Target, coagulation factor V isoform X1 from Nematostella vectensis (possibly a single domain of it): MPTEACSGPALGIENGRIEAAQMSQSSYAEDNPIYGPDRARLNIPSTPYGAQLKASDSDGGWFKIDLLNTHVITAFAMQGYGSTGSAARVTSFLISSSNDDAAWLSVAHTHGSPKIFPGNTDNTGILKTTFSPPVIGRYFKITTKTCSVYCSFRLEIYCCVKI

Starting design, an 84-residue minibinder: DHEIDELERLVDAYEKRPSKKLETQMVAILERQKDKYSGNLNTAIKTLIAMLQDAIAAPPNLNLSYLDKQITALGRAIVKKMRQ

Modelled complex:
Amino acid sequence: MPTEACSGPALGIENGRIEAAQMSQSSYAEDNPIYGPDRARLNIPSTPYGAQLKASDSDGGWFKIDLLNTHVITAFAMQGYGSTGSAARVTSFLISSSNDDAAWLSVAHTHGSPKIFPGNTDNTGILKTTFSPPVIGRYFKITTKTCSVYCSFRLEIYCCVKI
Amino acid sequence: DHEIDELERLVDAYEKRPSKKLETQMVAILERQKDKYSGNLNTAIKTLIAMLQDAIAAPPNLNLSYLDKQITALGRAIVKKMRQ
């Protein structure tokens, strides 16, 4: 029998099950922690309508989640900043995982080269990316490669099992 | 457990040198073990079986380095949990 659906409910960035202490990011727009990782909850309904990195982090900036134990991650959802004003979204990114926050494995094409994922084309739409094979790890990291004007994001992770 | 020790040994060998022989051996153990566990561990075992079967089915000249690393990572996590 092939995969019994490792169906992956939302892990809980949106609903708060993932606590602020589990999330971190490389920088804050304006050096202001109001743009910190607690704002990266999918569909967050209040200002600031997203986490946001410095412009200098548009290539190589990151957002990281400590999931506390190994997870089988099946999908990832992303939005930009939750308004229709200036372009404020990640437009391409890398994904990586780790078990110790030190040695990182990039999600890659089958032959091993890192995969650059297309990001959001507007601020408010939800872009869902699926992983085949699943991403395995305790730590999950998105690394930005390009942003449109501002590097803002809101996220959810989907996971079928935690070990 | 004798089979858990063997599974760990196979995962260690696989990390060093993936092969369809090792994949087949791991599937056999995992199929026998899966119904001894419920919940998250049962799901993880079934997921690893599926990943191994994908590796077995892949053309012999296809570079599977990323899948092999994911197999190794999940295998180690499963062995650790089985021992608890």
């Amino acid at each position: 029998m092939p995969t019994e659906a490792c169906s992956g409910p939302a892990l809980g960035i949106e609903n708060g099950r993932i606590e602020a202490a589990q999330m971190s990011q490389s920088s804050y727009a304006e050096d202001n922690p109001i743009y910190g990782p607690d704002r990266a909850r999918l569909n967050i309904p209040s200002t600031p309508y997203g986490a946001q990195l410095k412009a200098s982090d548009s290539d190589g900036g990151w957002f990281k989640i400590d999931l506390l134990n190994t997870h089988v991650i099946t999908a990832f959802a992303m939005q930009g900043y939750g308004s229709t004003g200036s372009a404020a979204r990640v437009t391409s990114f890398l994904i990586s995982s780790s078990n110790d926050d030190a040695a990182w494995l990039s999600v890659a094409h089958t032959h091993g080269s890192p995969k650059i994922f297309p990001g959001n084309t507007d601020n408010t739409g939800i872009l869902k990316t699926t992983f085949s094979p699943p991403v395995i790890g305790r730590y999950f990291k998105i690394t930005t490669k390009t942003c449109s004007v501002y590097c803002s994001f809101r996220l959810e992770i989907y996971c079928c099992v935690k070990i | 457990d004798h089979e858990i020790d063997e599974l760990e040994r196979l995962v260690d060998a696989y990390e060093k040198r993936p092969s369809k022989k090792l994949e087949t051996q791991m599937v056999a153990i995992l199929e026998r073990q899966k119904d001894k566990y419920s919940g998250n561990l049962n799901t993880a075992i079934k997921t690893l079986i599926a990943m191994l079967q994908d590796a077995i089915a892949a053309p012999p000249n296809l570079n599977l380095s990323y899948l092999d690393k994911q197999i190794t990572a999940l295998g180690r996590a499963i062995v650790k949990k089985m021992r608890q």

Every structure described here, and every gain, loss or tie in binding, is a computed estimate rather than a measurement.

## Variant 1: N40D+Q70Y

Binder N40, in helix 3, rests against target V161 and hydrogen-bonds to the backbone of K162. Binder Q70, in helix 4, contacts target P133 and I136 and hydrogen-bonds to the P134 backbone. If N40D+Q70Y is applied, predicted binding goes down, so the starting design remains the running best.

D40 only grazes the target, while Y70 lies against target L105, V135 and I136. Both hydrogen bonds disappear, and binder N63 loses its hold on target H111. The lost bonds and the bulky ring may each contribute.

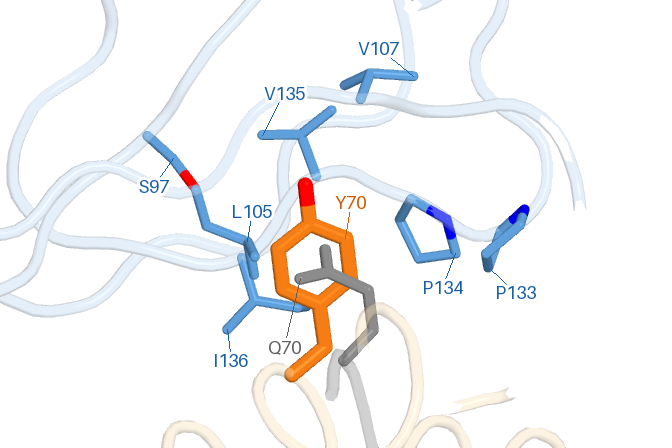
Q70Y near target L105, V135 and I136, with the old side chain gray, the new one orange and target residues blue. These views use one predicted model apiece and draw its polar contacts as dashes; the text counts only contacts that most of the models share.

## Variant 2: T43I+Y66E

Binder T43, in helix 3, touches target V161, and Y66, in helix 4, spreads over target L105, V107, A108 and P133. The interaction made by T43I+Y66E is predicted to lose much of its strength against the running best.

The variant cannot be placed reliably on the target. Swapping an aromatic ring for a carboxylate on a nonpolar patch is a plausible cause, although T43I may share the blame.

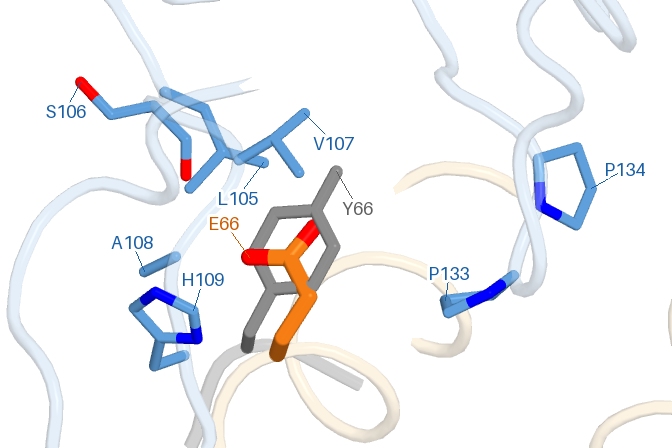
Y66E beside target L105, V107, A108 and P133.

## Variant 3: Q53L+Y66M

Binder Q53, in helix 3, has no lasting target contact, while Y66 covers target L105, V107, A108 and P133. After Q53L+Y66M, the binder is predicted to hold on far more loosely than the running best does.

L53 stays off the target, and M66 keeps only target V107. Binder Q70 moves its hydrogen bond from the backbone of target P134 to that of I136. Hydrophobicity alone seems insufficient at position 66, where the broad, flat ring probably matters.

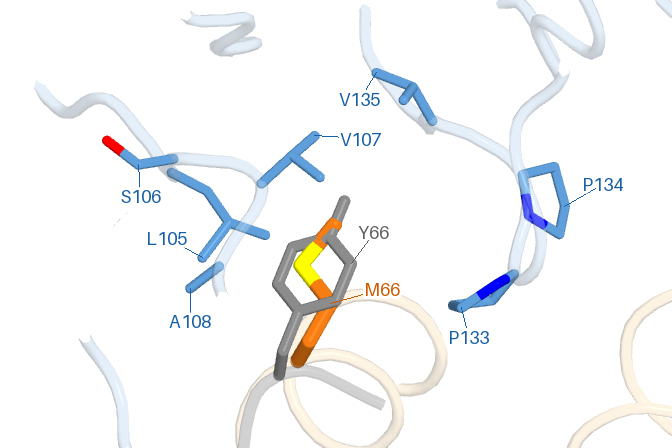
Y66M beside target L105, V107, A108 and P133.

## Variant 4: A44P+A50R

Both alanines sit in binder helix 3, A44 against target I163 and A50 against target T3. Relative to the running best, A44P+A50R makes the predicted interaction weaker.

P44 adds target V161 and R50 keeps T3, but binder N40 and N63 lose their hydrogen bonds to target K162 and H111. N63 bonds to the backbone of target T110 instead. Proline lacks the amide hydrogen a helix relies on and may disturb helix 3, though its effect is not separated from that of arginine.

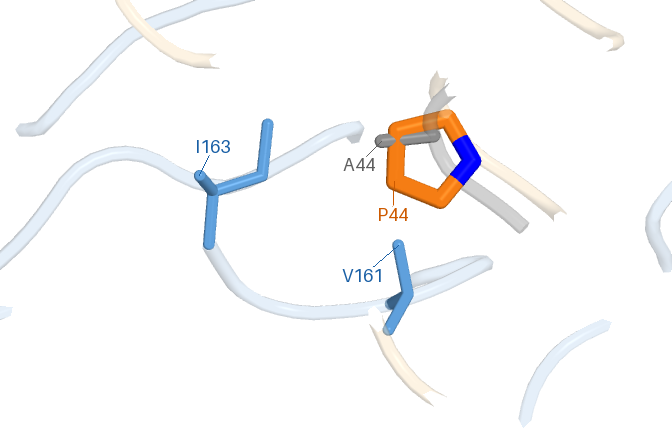
A44P beside target V161 and I163.

## Variant 5: A44S+L74Q

Binder A44 touches target I163, and L74, in helix 4, touches target I136. This variant is expected to bind much more weakly than the running best.

No dependable bound arrangement emerges. Both mutations set a polar group against an isoleucine, where it would likely shed water without finding a hydrogen-bond partner. Either could be responsible.

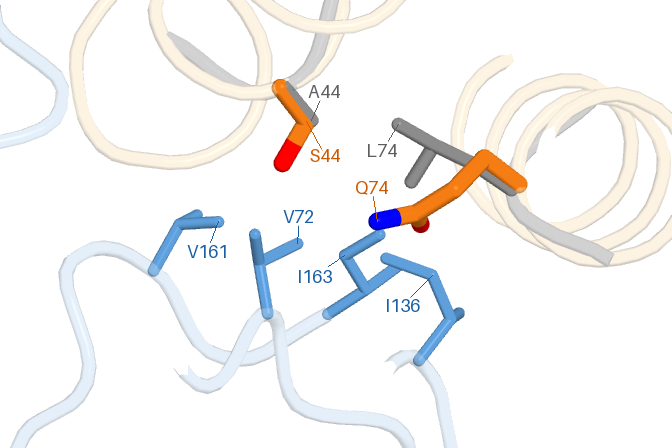
A44S+L74Q overlaid on the earlier design's pose, near target V72, I136, V161 and I163.

## Variant 6: N40D+A50F

Binder N40 contacts target V161 and the K162 backbone, and A50 touches target T3. With N40D+A50F applied, predicted binding stays about flat, and the pair is not carried forward.

D40 keeps V161 without the hydrogen bond, and F50 reaches target M1 and P2. Binder K81 loses target I163. Either these changes offset each other or they matter little. That N40D is tolerated here points toward Q70Y as the problem in variant 1.

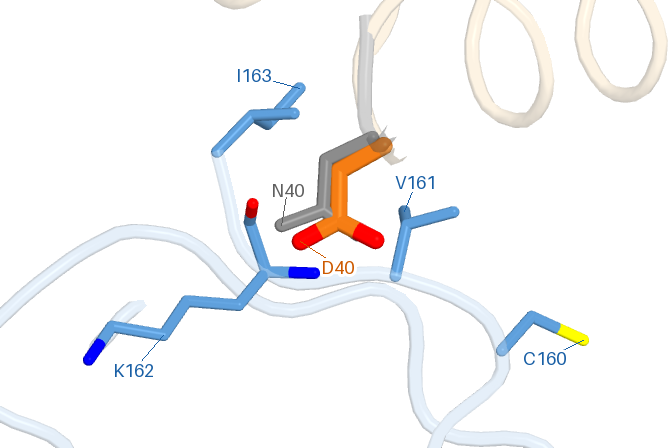
N40D beside target C160, V161, K162 and I163.

## Variant 7: L62P+L74K

Binder L62, in the loop before helix 4, brushes target T110, and L74 sits against target I136. The modelled interaction of L62P+L74K loses a great deal of strength against the running best.

The binding mode becomes uncertain. Lysine would bring a charge onto the nonpolar I136 surface, echoing the polar substitution in variant 5, but proline could also distort the loop.

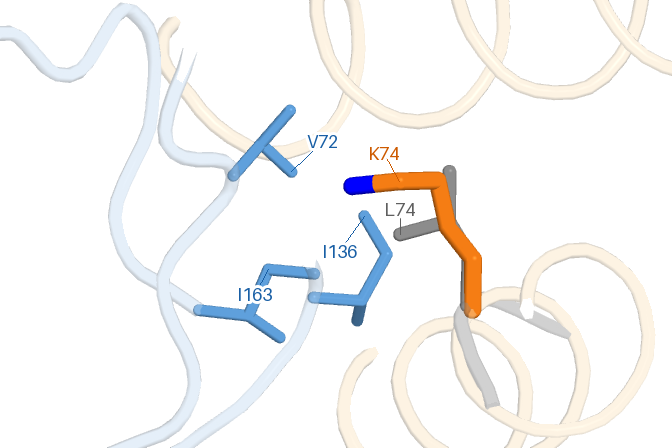
L74K overlaid on the earlier design's pose, near target V72, I136 and I163.

## Variant 8: N40Q+K69G

Binder N40 contacts target V161 and bonds to the K162 backbone, while K69, in helix 4, leans on target L105. After N40Q+K69G, the binder is predicted to hold on more tightly, and it becomes the running best.

Q40 and G69 make only glancing contacts, but the binder loop resettles. L62 now rests on target T110, and N63 trades its hydrogen bond to target H111 for a backbone-to-backbone bond with T110, also touching G112. Removing the lysine may allow this shift, but the contacts do not clearly explain the gain or assign it to one mutation.

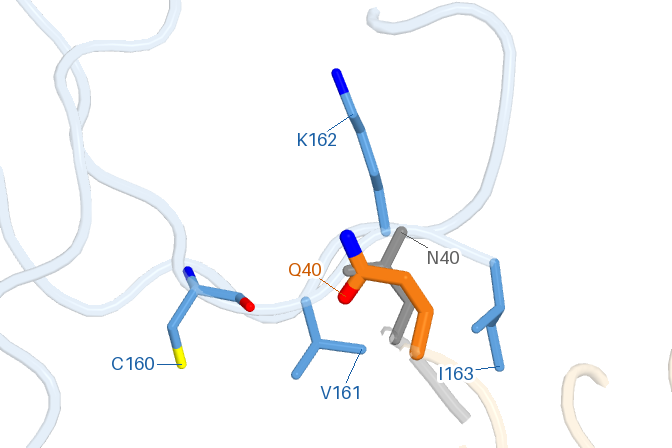
N40Q beside target C160, V161, K162 and I163.

## Variant 9: Q70E+L74F

Binder Q70 now contacts target L105 and I136 and still bonds to the P134 backbone, while L74 touches target V72 and I136. Relative to the running best, Q70E+L74F makes the computed interaction far weaker.

No trustworthy complex results. Glutamate cannot donate a hydrogen bond to a backbone carbonyl and would place a charge among nonpolar groups. Phenylalanine may also be too large for the leucine's space.

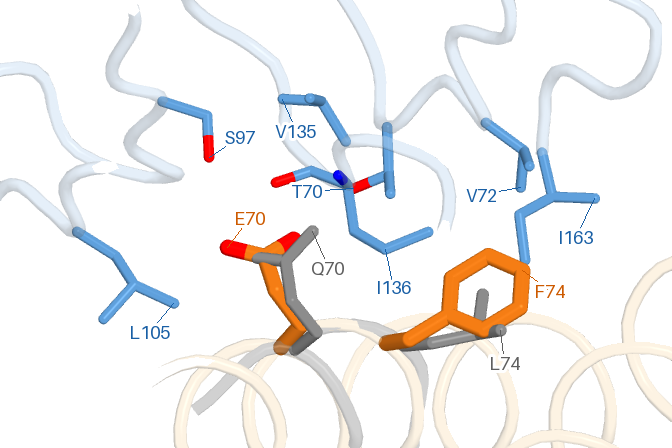
Q70E+L74F overlaid on the earlier design's pose, near target V72, L105, V135 and I136.

## Variant 10: Q70I

Binder Q70, which touches target L105 and I136 and bonds to the P134 backbone, changes alone. This variant is predicted to bind much more weakly than the running best.

Its position on the target is unresolved, but the loss belongs to Q70I. Isoleucine gives up the hydrogen bond and branches right beside the backbone, a shape that may fit poorly where the helix meets the target.

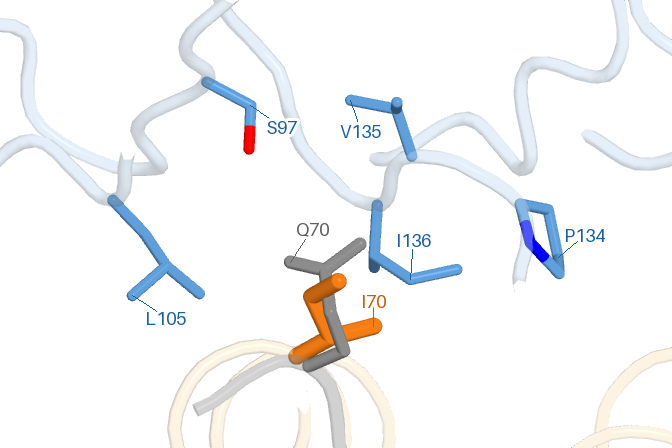
Q70I overlaid on the earlier design's pose, near target L105, P134, V135 and I136.

## Variant 11: A73M

Binder A73, in helix 4, touches only target I136. If A73M is applied, predicted binding goes up, and this variant becomes the running best.

M73 keeps I136 and extends to target S98, N99 and L105. The long, flexible side chain probably fills space that alanine leaves empty, and as the only mutation it earns the credit.

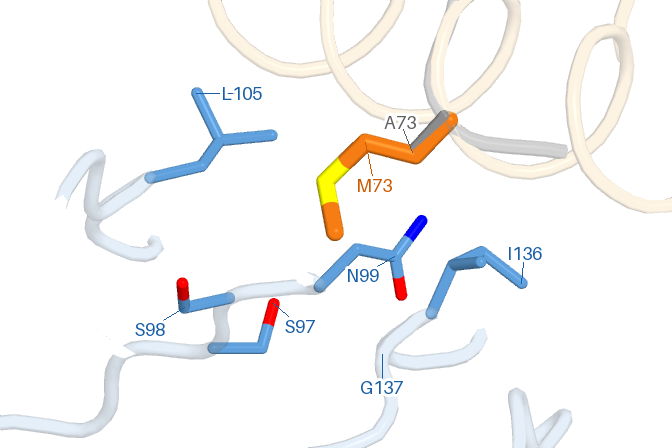
A73M beside target S98, N99, L105 and I136.

## Variant 12: H2P+N61D

Neither binder H2, at the start of helix 1, nor N61, in the loop, consistently touches the target. The predicted interaction of H2P+N61D keeps roughly the strength of the running best, which is retained.

P2 and D61 also stay clear of the target, which likely explains the tie.

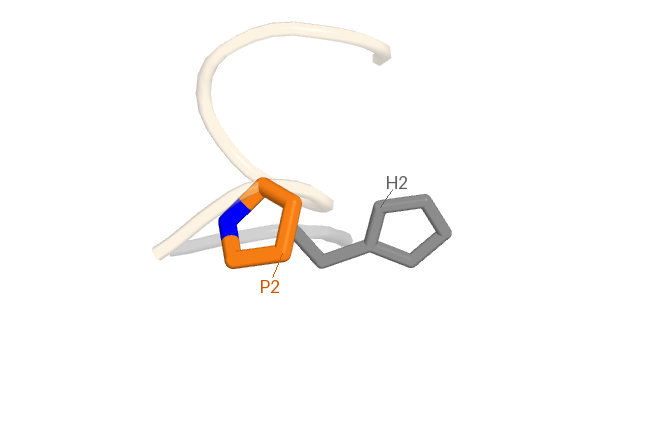
H2P, with no target residue close enough to draw.

## Variant 13: L62E+Q70L

Binder L62 rests on target T110, and Q70 contacts target L105, I136 and the P134 backbone. After L62E+Q70L, the binder is expected to hold on about as tightly as the running best does, and neither mutation is kept.

E62 still touches T110. L70 gives up the hydrogen bond but adds target P133, and binder M51 gains target I136. Meanwhile binder N63 loses target T110 and G112, so better packing may be offset by a looser loop. The bond to P134 appears dispensable, which suggests that shape hurt isoleucine in variant 10, although that variant also lacked M73.

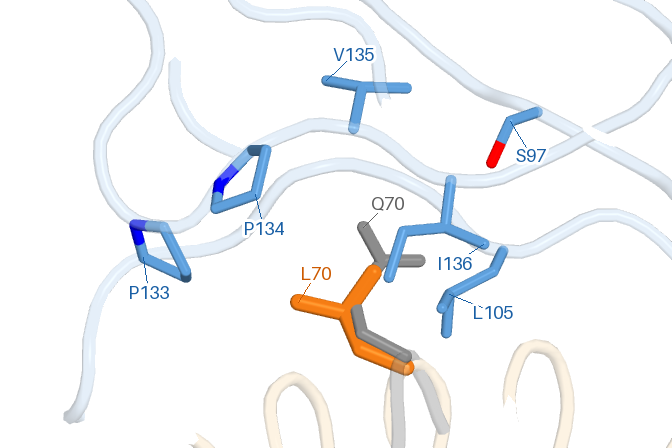
Q70L beside target L105, P133, P134 and I136.

## Variant 14: T47I+Q70L

Binder T47, in helix 3, skims target V72, while Q70 contacts target L105, I136 and the P134 backbone. Relative to the running best, T47I+Q70L makes the predicted interaction stronger, and both mutations are carried forward.

I47 lightly touches target C6, V72, C160 and V161. L70 lies against target L105, P133 and I136, binder M51 again gains I136, and this time the loop keeps its contacts. A more continuous nonpolar face is the likely benefit, though neither mutation is tested alone.

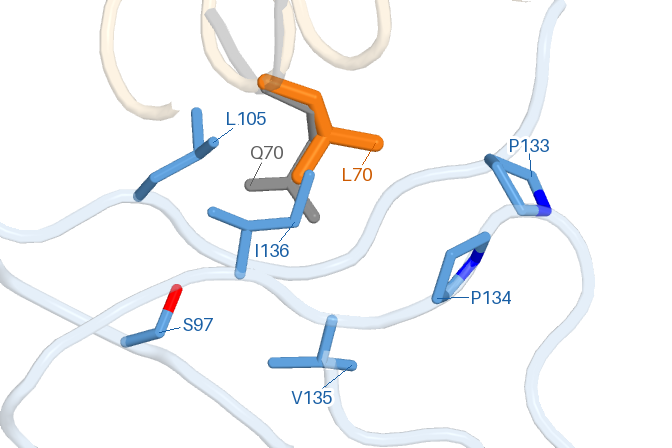
Q70L among target L105, P133, V135 and I136.

## Variant 15: M51Y

Binder M51, in helix 3, touches target I136. This variant is predicted to bind about as strongly as the running best, so methionine stays.

Y51 reaches target P133, P134 and I136 and hydrogen-bonds to the P134 backbone, while binder L70 adds target V135. The extra contacts bring no clear gain, perhaps because burying the hydroxyl costs about what its bond returns.

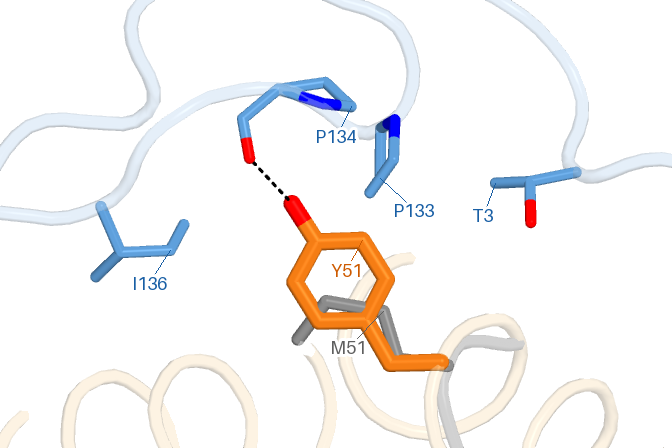
M51Y beside target P133, P134 and I136.

## Variant 16: N42Q+K46F

In binder helix 3, N42 makes no persistent target contact and K46 just reaches target M1. If N42Q+K46F is applied, predicted binding stays about flat, and the running best is unchanged.

Neither new side chain settles against the target, so both positions probably lie outside the working interface.

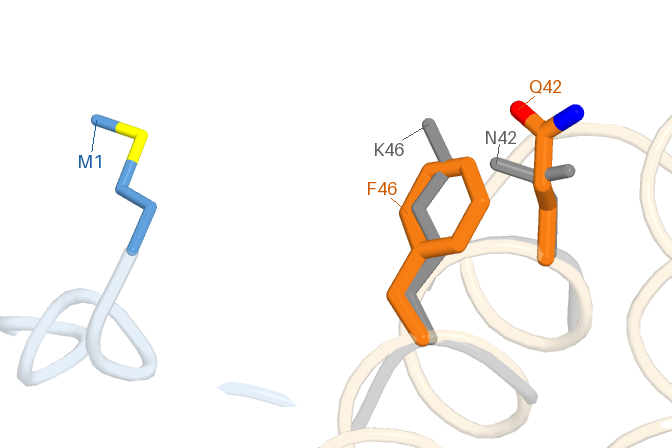
N42Q+K46F, shown with target M1.

## Final design and what the target favors

The overall best is variant 14, which carries N40Q+T47I+K69G+Q70L+A73M and is predicted to bind far better than the starting design, with a confidently modelled interface.

Final sequence: DHEIDELERLVDAYEKRPSKKLETQMVAILERQKDKYSGQLNTAIKILIAMLQDAIAAPPNLNLSYLDGLITMLGRAIVKKMRQ

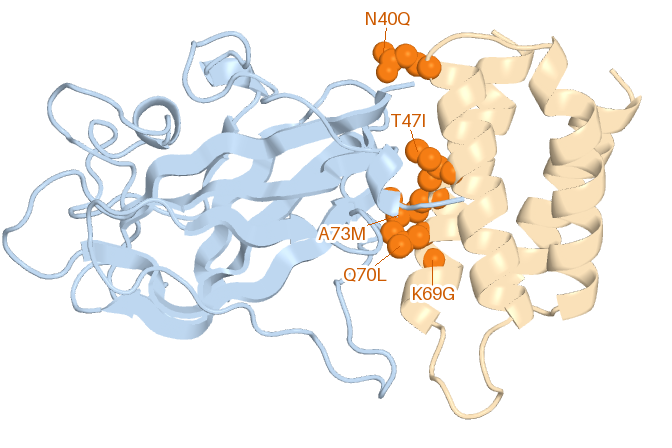
The final complex, with the target pale blue, the binder pale orange and side chains that differ from the start as orange spheres.

The predictions favor a largely nonpolar helix 4 laid over target L105, V107, P133 and I136. Binder position 66 appears to need a broad ring such as tyrosine, and position 73 benefits from methionine's reach. Position 70 suits leucine or glutamine, and position 74 does best as leucine. Binder M51, L70, M73 and L74 all converge on target I136.

At one edge, the favored design sets binder T43 against target V161 and the small A44 and A77 against I163, with the nonpolar I47 nearby and Q40 hydrogen-bonded to the K162 backbone in the final model. At the other edge, binder L62 and N63 hold the target loop at T110 and G112.

The predictions argue most directly against isoleucine at binder position 70. With less certainty, since these changes come in pairs, they disfavor losing the ring at 66, tyrosine or glutamate at 70, polar, charged or bulkier residues at 74, and proline or serine at 44. Changes at 2, 42, 46 and 61 offer no predicted gain.